Target, a GreA/GreB transcription elongation factor C-terminal domain-containing protein from the Patescibacteria group: MNMATQTNDTVCLWDKVKVRMADGSIRELCVVQIDEADLQAGKISSESPVAQAILGAKAGEKKEYQVGDKKMVIEVLEIIKPNATP

Starting design, a 94-residue minibinder: SEEELEAIYDLLALFLSFVSPDPSDFEILEITKDEDGTYTFTVRFDDGRTIKIRARREGDKLYLEAIRDGKITRATYDLRDSEIAKAFLEELEN

Predicted complex (target, then binder):
């Protein structure tokens, strides 16, 4: 019987993450590699400002990031891990 | 409005949050409108790079698109859900 070894409830590559964006809208995003990015499908590049802000964050955290002079706040609402059974 | 393009900058910054691997400061150099209703923003970053961002409204949807290094990034905003997108269009169209 596998132990529940998932002690890290943080946003990682390929997690589905429900967030509240700076404009108040709620989106489901997935951090992917740059070649796989497709914002219409919710796939954002790991190099994007949003991805950099939310990688490593826990559900319930609000993160700040900047684009130009604009300070943006994004809130991680829920993290949906892919299948954890290897 | 000539006082500030605050709402326009807000939406462009929100969109660039997904697009740019280098979110340096940016400046709108030019806004043009095509006969089909599409607006084109020419945006310059601190390092001198420029990109073009296109915005087009269809009903309650606002579509943004940018091409960078041959890659197209598109975002859709629902005007009923996004106050920033509403303000963007209000400022742009007035």
């Amino acid at each position: 019987m596998n132990m529940a070894t998932q002690t890290n409830d943080t946003v990682c590559l390929w997690d589905k993450v429900k967030v509240r964006m700076a404009d108040g809208s709620i989106r489901e995003l997935c951090v992917v590699q740059i070649d796989e990015a497709d914002l219409q499908a919710g796939k954002i590049s790991s190099e994007s400002p949003v991805a950099q802000a939310i990688l490593g964050a826990k559900a319930g955290e609000k993160k700040e990031y900047q684009v130009g002079d604009k300070k943006m706040v994004i809130e991680v609402l829920e993290i949906i891990k892919p299948n954890a059974t290897p | 409005s000539e006082e500030e393009l605050e709402a326009i900058y807000d939406l462009l910054a929100l969109f660039l949050s997904f697009v740019s691997p280098d979110p340096s400061d940016f400046e709108i150099l030019e806004i043009t409108k095509d006969e089909d209703g599409t607006y084109t923003f020419t945006v310059r970053f601190d390092d001198g790079r420029t990109i073009k961002i296109r915005a087009r409204r269809e009903g309650d949807k606002l579509y943004l698109e940018a091409i960078r290094d041959g890659k197209i990034t598109r975002a859709t905003y629902d005007l009923r859900d996004s106050e920033i997108a509403k303000a963007f269009l209000e400022e742009l169209e007035n």

The site on the target includes a hydrophobic patch (Met21, Leu29, Leu39, Val50) and a strand and loop running from Tyr65 to Met72, with Asp23, Arg27, Gln40 and Glu47 around the edges. The starting binder covers it with its first helix, the loop that follows and its fifth strand. Every structure and binding outcome here comes from computation, and none from experiment. Each round makes several substitutions in the incumbent, the best design so far, and is judged against it.

Round 1 makes P23N, F26Y and A75E, and predicted affinity is about unchanged. Binder Pro23 packs against target Pro49 and Val67 and shares a backbone hydrogen bond with Gly68, whereas Asn23 holds no stable contact. Meanwhile, binder Tyr26 extends to target Gly68, and Glu75 forms a salt bridge with target Arg27 and rests on Leu39. Gains and losses may cancel, and the starting design stays.

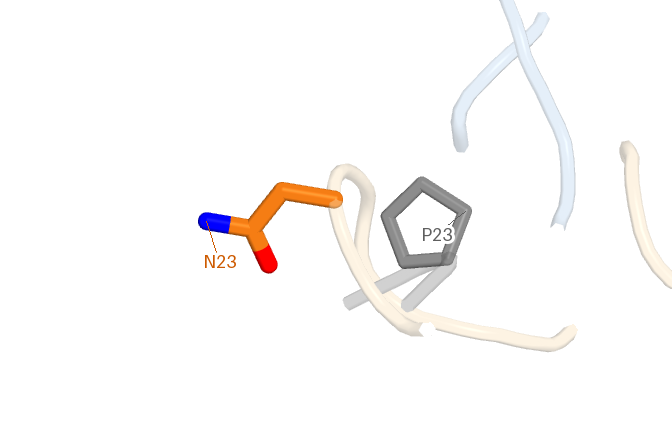
P23N, with the old binder overlaid on the new pose; close-ups show old side chains in gray, new ones in orange and target residues in blue, though none is near enough to draw here. Only one of the repeated predictions is pictured each time, with dashes for its possible hydrogen bonds; the text goes by what most predictions agree on, which may be fewer bonds.

Round 2 tries Y9D, A13L and R74L, and predicted affinity falls sharply. In the incumbent, Tyr9 grazes target Lys70, Ala13 sits against target Val67 and Lys70, and Arg74 lies on target Gln40. The variant cannot be placed reliably on the target, so there are no new contacts to show which substitution is responsible.

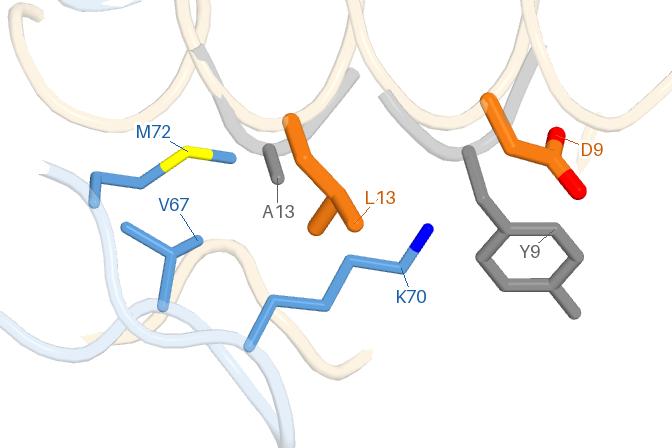
A13L and Y9D, with target Val67, Lys70 and Met72.

With L16V, P21L and R74M, round 3 underperforms in silico. Binder Val16 packs on target Val67, which Leu16 only brushes. Binder Leu21 is as marginal at target Glu47 as the proline, and Met74 takes over the arginine's contact with target Gln40. These contacts do not explain the decline.

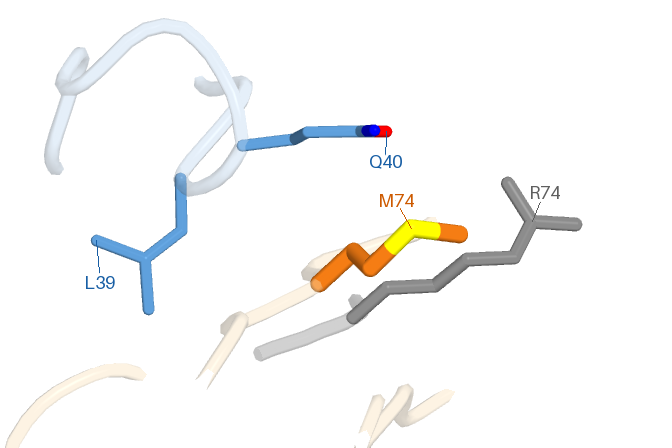
R74M, with target Leu39 and Gln40.

Round 4 pairs L16Y with P23K and is predicted to bind more weakly. No dependable pose emerges. Both binder positions face target Pro49 and Val67, so a larger ring and a long charged side chain may fit that nonpolar surface poorly.

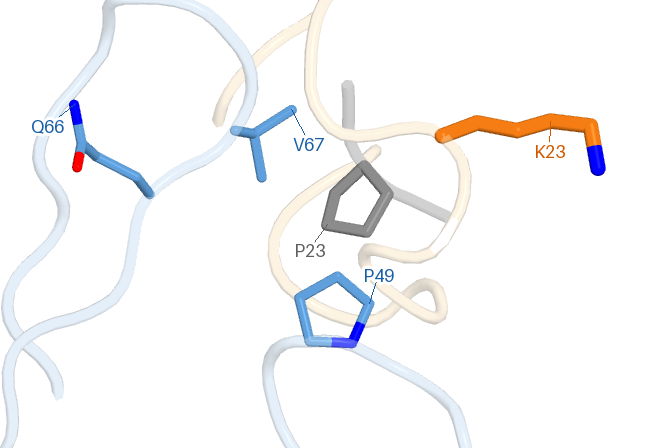
P23K, with the variant overlaid on the earlier pose, beside target Pro49, Gln66 and Val67.

The round 5 combination of A13D, S24Y and F26I is computed to be strongly unfavorable. Again the pose is uncertain. Binder Ala13 and Phe26 both touch target Val67 in the incumbent, while Ser24 only skims target Gly68. A carboxylate against the valine could be costly, as could losing the aromatic ring.

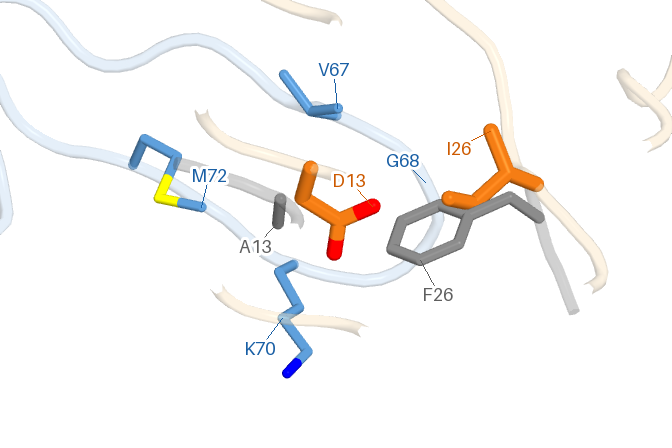
A13D and F26I, with target Val67, Gly68, Lys70 and Met72.

Round 6 introduces S17G and A75L, and the variant outperforms in silico. Binder Gly17 keeps the backbone hydrogen bond to target Val50 but gives up the serine's packing and hydrogen bond with target Tyr65. That tyrosine now bonds to the backbone of binder Leu14, which also reaches target Met72, so removing the side chain may let the helix settle more snugly. Binder Leu75 packs on target Arg27 and Leu39, filling space that alanine leaves open. The variant becomes the incumbent.

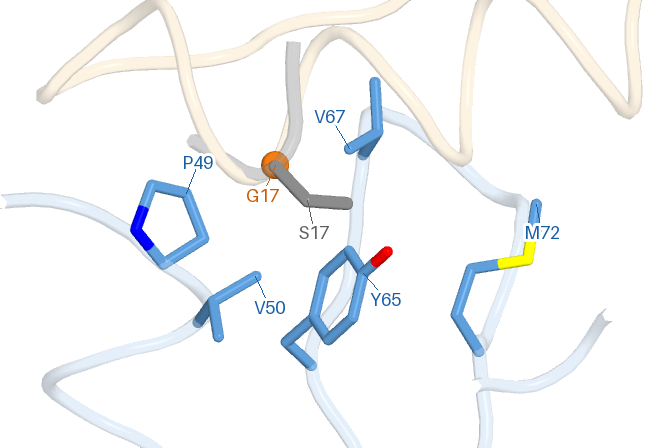
S17G, with target Pro49, Val50, Tyr65, Val67 and Met72.

Round 7 brings L14F, S24T and T73Q, and predicted affinity rises substantially. Binder Phe14 meets the same target residues as the leucine (Met21, Asp23, Met72 and Tyr65), perhaps filling the space more fully. Binder Thr73 only packs on target Leu39, whereas the longer Gln73 packs on both Ala37 and Leu39 and hydrogen bonds to their backbone. Next door, binder Arg74 gains a backbone hydrogen bond with target Gln40, while Thr24 stays peripheral. The credit cannot be divided, and all three substitutions are carried forward.

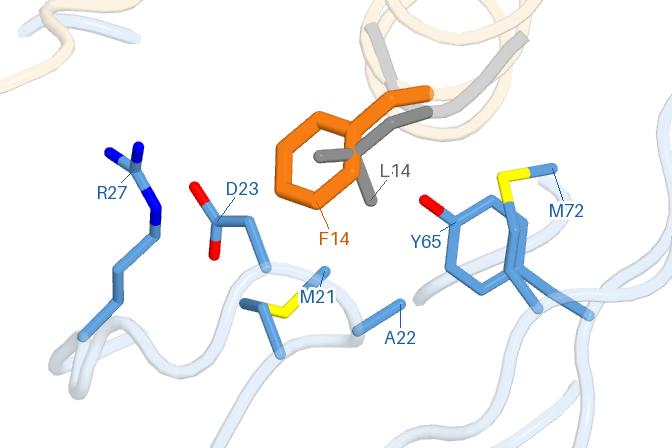
L14F, with target Met21, Ala22, Asp23, Arg27, Tyr65 and Met72.

In round 8, D10N and R74E are computed to be roughly neutral. Binder position 10 trades its salt bridge with target Lys70 for a hydrogen bond. Binder Glu74 loses the arginine's other contacts with target Gln40 but keeps the backbone bond, which may be the part that matters. The incumbent stands.

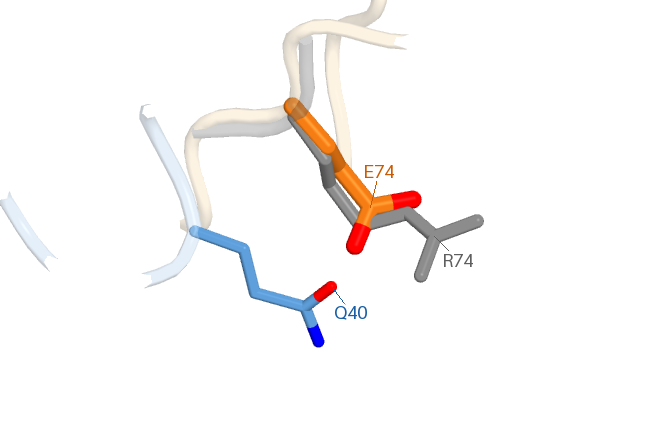
R74E, with target Gln40.

Round 9 repeats R74E alongside D10M and D69K, and it performs on a par with the incumbent in silico. Binder Met10 simply packs on target Lys70, another sign that this salt bridge is dispensable. Binder Lys69, like the aspartate it replaces, only grazes target Ile34, and it approaches Glu47 without pairing. Binder Glu74 again keeps the backbone bond. Nothing is adopted.

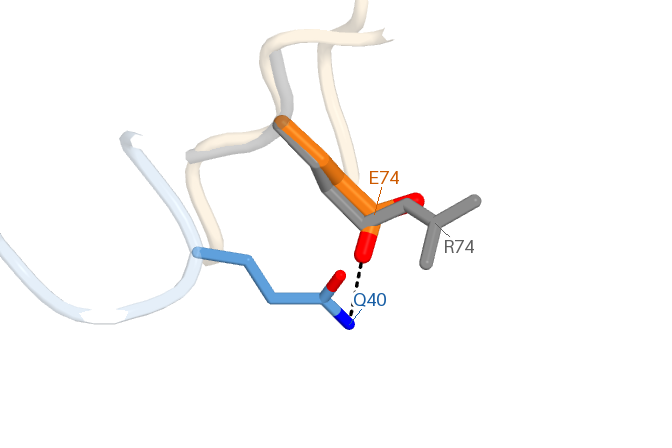
R74E, again with target Gln40.

For round 10 the substitutions are A13K, F26Y and Y77F, and predicted affinity falls. Binder Lys13 retains the alanine's contacts and adds a salt bridge to target Asp69, but binder Asp25 loses its hydrogen bond to that residue's backbone. The lysine may disturb this loop, and it also brings positive charge close to target Lys70. Binder Tyr26 stays on target Val67, and position 77 remains at the fringe.

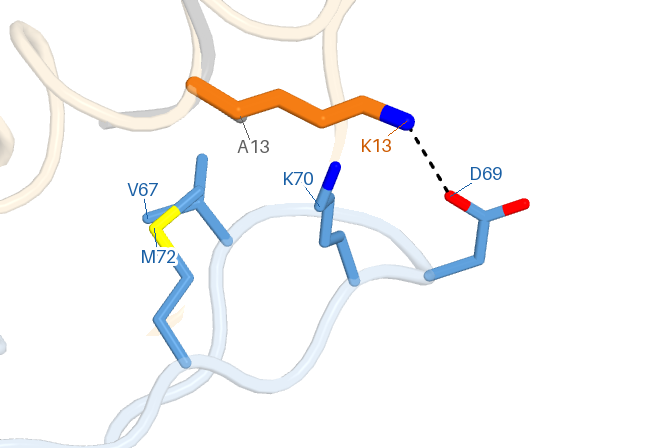
A13K, with target Val67, Asp69, Lys70 and Met72.

Round 11, with S20M, D25N and D69R, is predicted to bind more tightly. Binder Asp25 sits near the like charge of target Asp69; Asn25 removes that repulsion and adds a hydrogen bond while keeping the existing contacts. On the binder's own position 69, arginine packs on target Ile34 and forms the salt bridge with Glu47 that lysine does not. Binder Met20, like the serine, hardly reaches the target. Better charge matching is the likely explanation, and this design takes over as the incumbent.

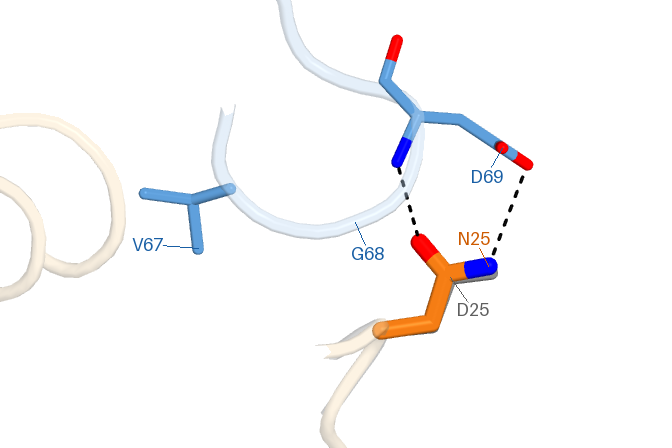
D25N, with target Val67, Gly68 and Asp69.

Round 12 makes F14H and G17M, which are computed to be unfavorable. Binder His14 keeps target Met21 but loses Asp23 and the bond to Tyr65. Binder Met17 adds packing on target Tyr65, Val67 and Met72, yet binder Ala13 and Leu16 lose touch with target Lys70 and Val67, respectively. The methionine may prop the helix away, or the smaller, more polar histidine may suit its site poorly.

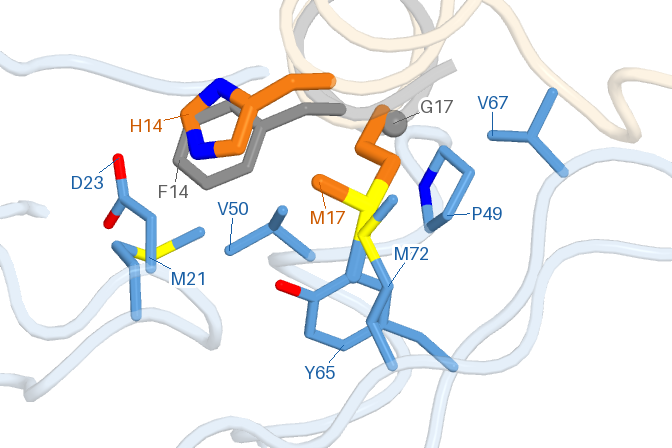
G17M and F14H, with target residues including Met21, Val50, Tyr65 and Val67.

A13Y and F14W, in round 13, leave predicted affinity about level. Binder Tyr13 keeps the contacts with target Val67 and Lys70, so a ring can fit there. Binder Trp14 retains target Met21 and the Tyr65 bond while exchanging Asp23 for Arg27. Binder Leu16 and Phe26 slip off target Val67, possibly offsetting any benefit of the larger rings. The incumbent is retained.

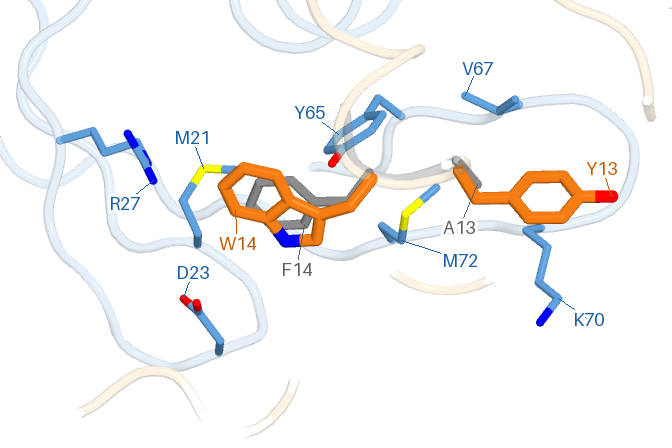
F14W and A13Y, with target residues including Met21, Arg27, Val67 and Lys70.

Round 14 combines P23Y, R74D and S82K and underperforms by a wide margin in silico. Binder Tyr23 keeps none of the proline's contacts, Asp74 touches target Gln40 without the backbone bond, and Lys82 loses the serine's hydrogen bond to target Asp23. The binder's bond to target Tyr65 also disappears. Since round 1 tolerates losing the proline, the drop may reflect tyrosine's bulk or several anchors loosening together.

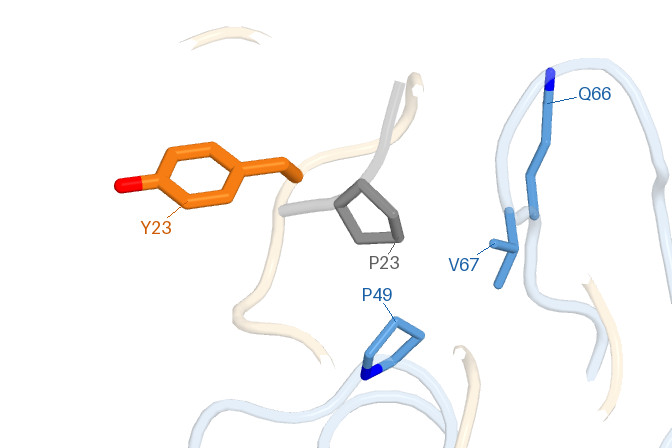
P23Y, with target Pro49, Gln66 and Val67.

Round 15 tests L16I, F18L and D46K, with little change in predicted affinity. Binder Ile16 packs on target Val67 as leucine does. Binder Leu18 still reaches target Met21, Leu39 and Val50, though not Leu29, and Phe15 now touches target Leu39, perhaps compensating. Binder position 46 has no lasting contact either way. The substitutions are not kept.

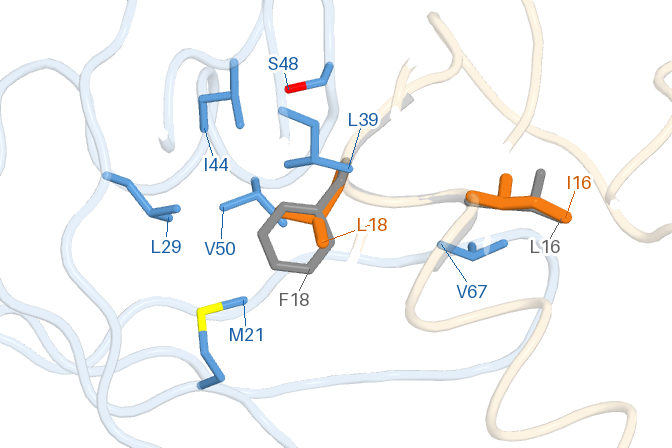
F18L and L16I, with target residues including Met21, Leu29, Leu39, Val50 and Val67.

In round 16, Q73E and D81E are predicted to bind about as tightly as the incumbent, which stays. Binder Glu73 loses target Ala37 but still packs on Leu39 and bonds to its backbone, which appears sufficient. Binder position 81 only brushes target Asp23 with either acid.

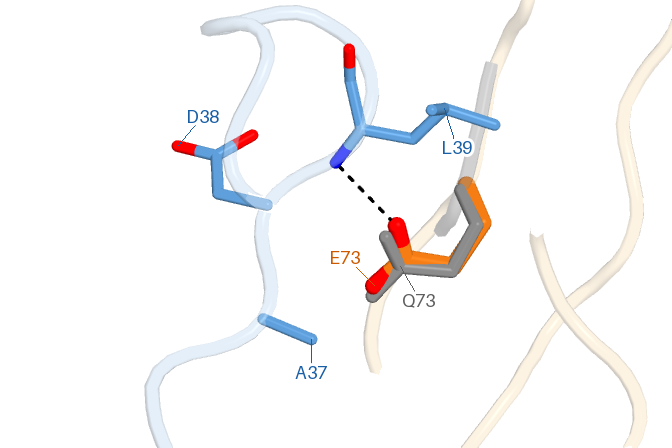
Q73E, with target Ala37, Asp38 and Leu39.

Round 17 applies A13F, F18V and N25I, and the design is predicted to bind far more weakly. Binder Phe13 adds target Met72, but Val18 keeps only target Leu39, losing Met21, Leu29 and Val50. Binder Ile25 abandons target Gly68 and Asp69. Given that a ring at position 13 is tolerated in round 13, the underfilled hydrophobic patch is a likely cause, though it is not tested alone.

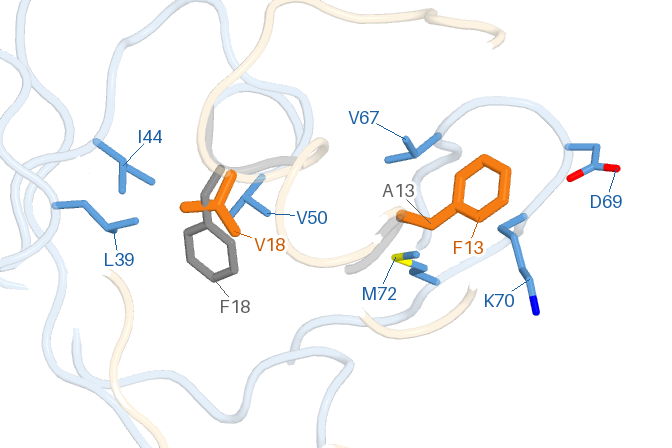
F18V and A13F, with target residues including Leu39, Val50, Val67 and Met72.

Round 18 makes M20E and N25A, and predicted affinity holds roughly steady. Binder Glu20 remains marginal at target Ser48 and Pro49. Binder Ala25 loses the hydrogen bonds to target Asp69, and binder Arg69 loses its salt bridge with target Glu47. Neither interaction looks essential, so the value of D25N may lie in removing a charge. The incumbent is unchanged.

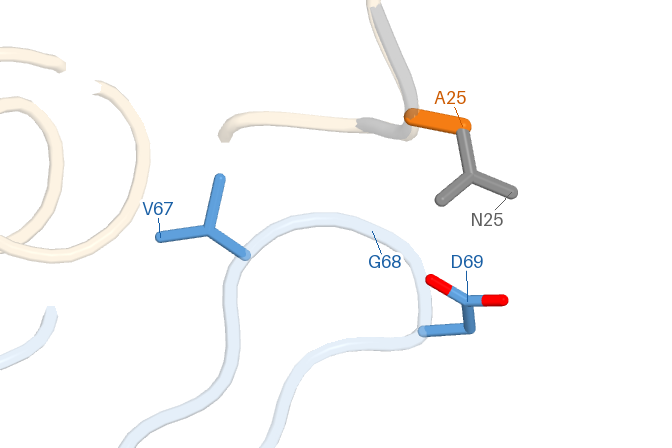
N25A, with target Val67, Gly68 and Asp69.

With F14L, F18R and R74M in round 19, predicted affinity falls steeply. Binder Arg18 leaves the hydrophobic patch for a salt bridge with target Asp23 and a hydrogen bond to Ser25, close to the like charge of Arg27. Binder Leu14 loses target Met21 and Tyr65, and Met74 has no stable contact. The new polar interactions apparently cannot replace the lost packing.

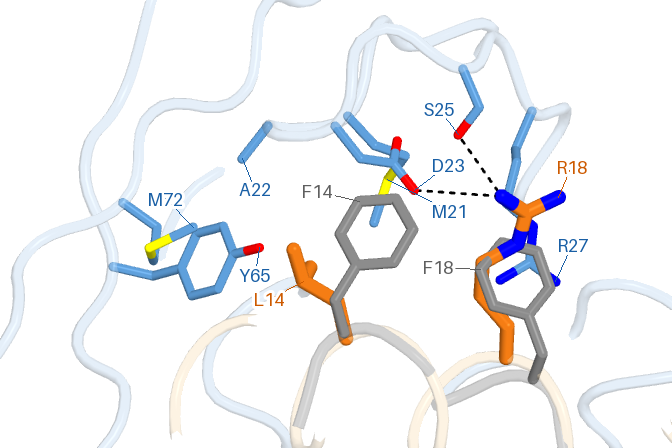
F18R and F14L, with the old binder overlaid on the new pose, beside target residues including Met21, Asp23, Ser25 and Arg27.

The best design overall comes from round 11 and carries L14F, S17G, S20M, S24T, D25N, D69R, T73Q and A75L. It far outperforms the start in silico, and its interface is predicted with confidence.

Final design: SEEELEAIYDLLAFFLGFVMPDPTNFEILEITKDEDGTYTFTVRFDDGRTIKIRARREGDKLYLEAIRRGKIQRLTYDLRDSEIAKAFLEELEN

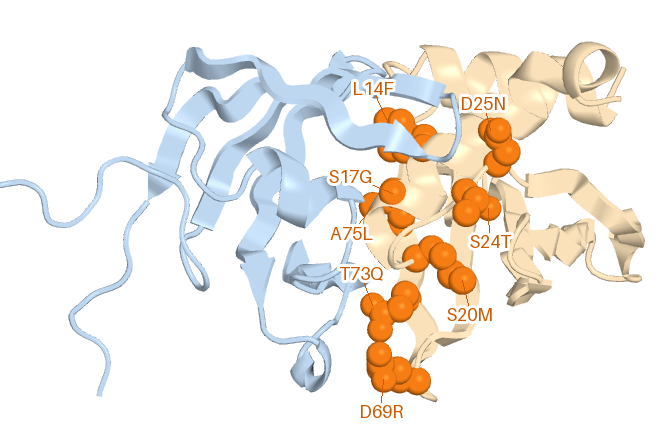
The final complex, with the target in pale blue, the binder in pale orange and side chains that differ from the start as orange spheres.

The predictions favor a binder built around hydrophobic packing from its first helix, although no position is tested in isolation. Binder position 18 suits phenylalanine or leucine against target Met21, Leu39 and Val50. Position 14 suits a large aromatic ring on target Met21, and position 17 suits glycine, with its backbone bonded to target Val50. Binder Ala13, Leu16, Pro23 and Phe26 surround target Val67. On the fifth strand, the favored pattern is glutamine or glutamate at 73 reaching the backbone of target Leu39, a backbone bond from 74 to target Gln40, and leucine at 75 against target Arg27 and Leu39.

At the rim, the predictions lean toward asparagine or alanine at binder position 25, beside target Asp69, and arginine at binder position 69, near target Glu47, while individual salt bridges appear expendable. Substitutions to treat with caution, because they occur only in designs computed to be unfavorable, are a charge at 13, histidine at 14, methionine at 17, valine or arginine at 18, and lysine or tyrosine at 23.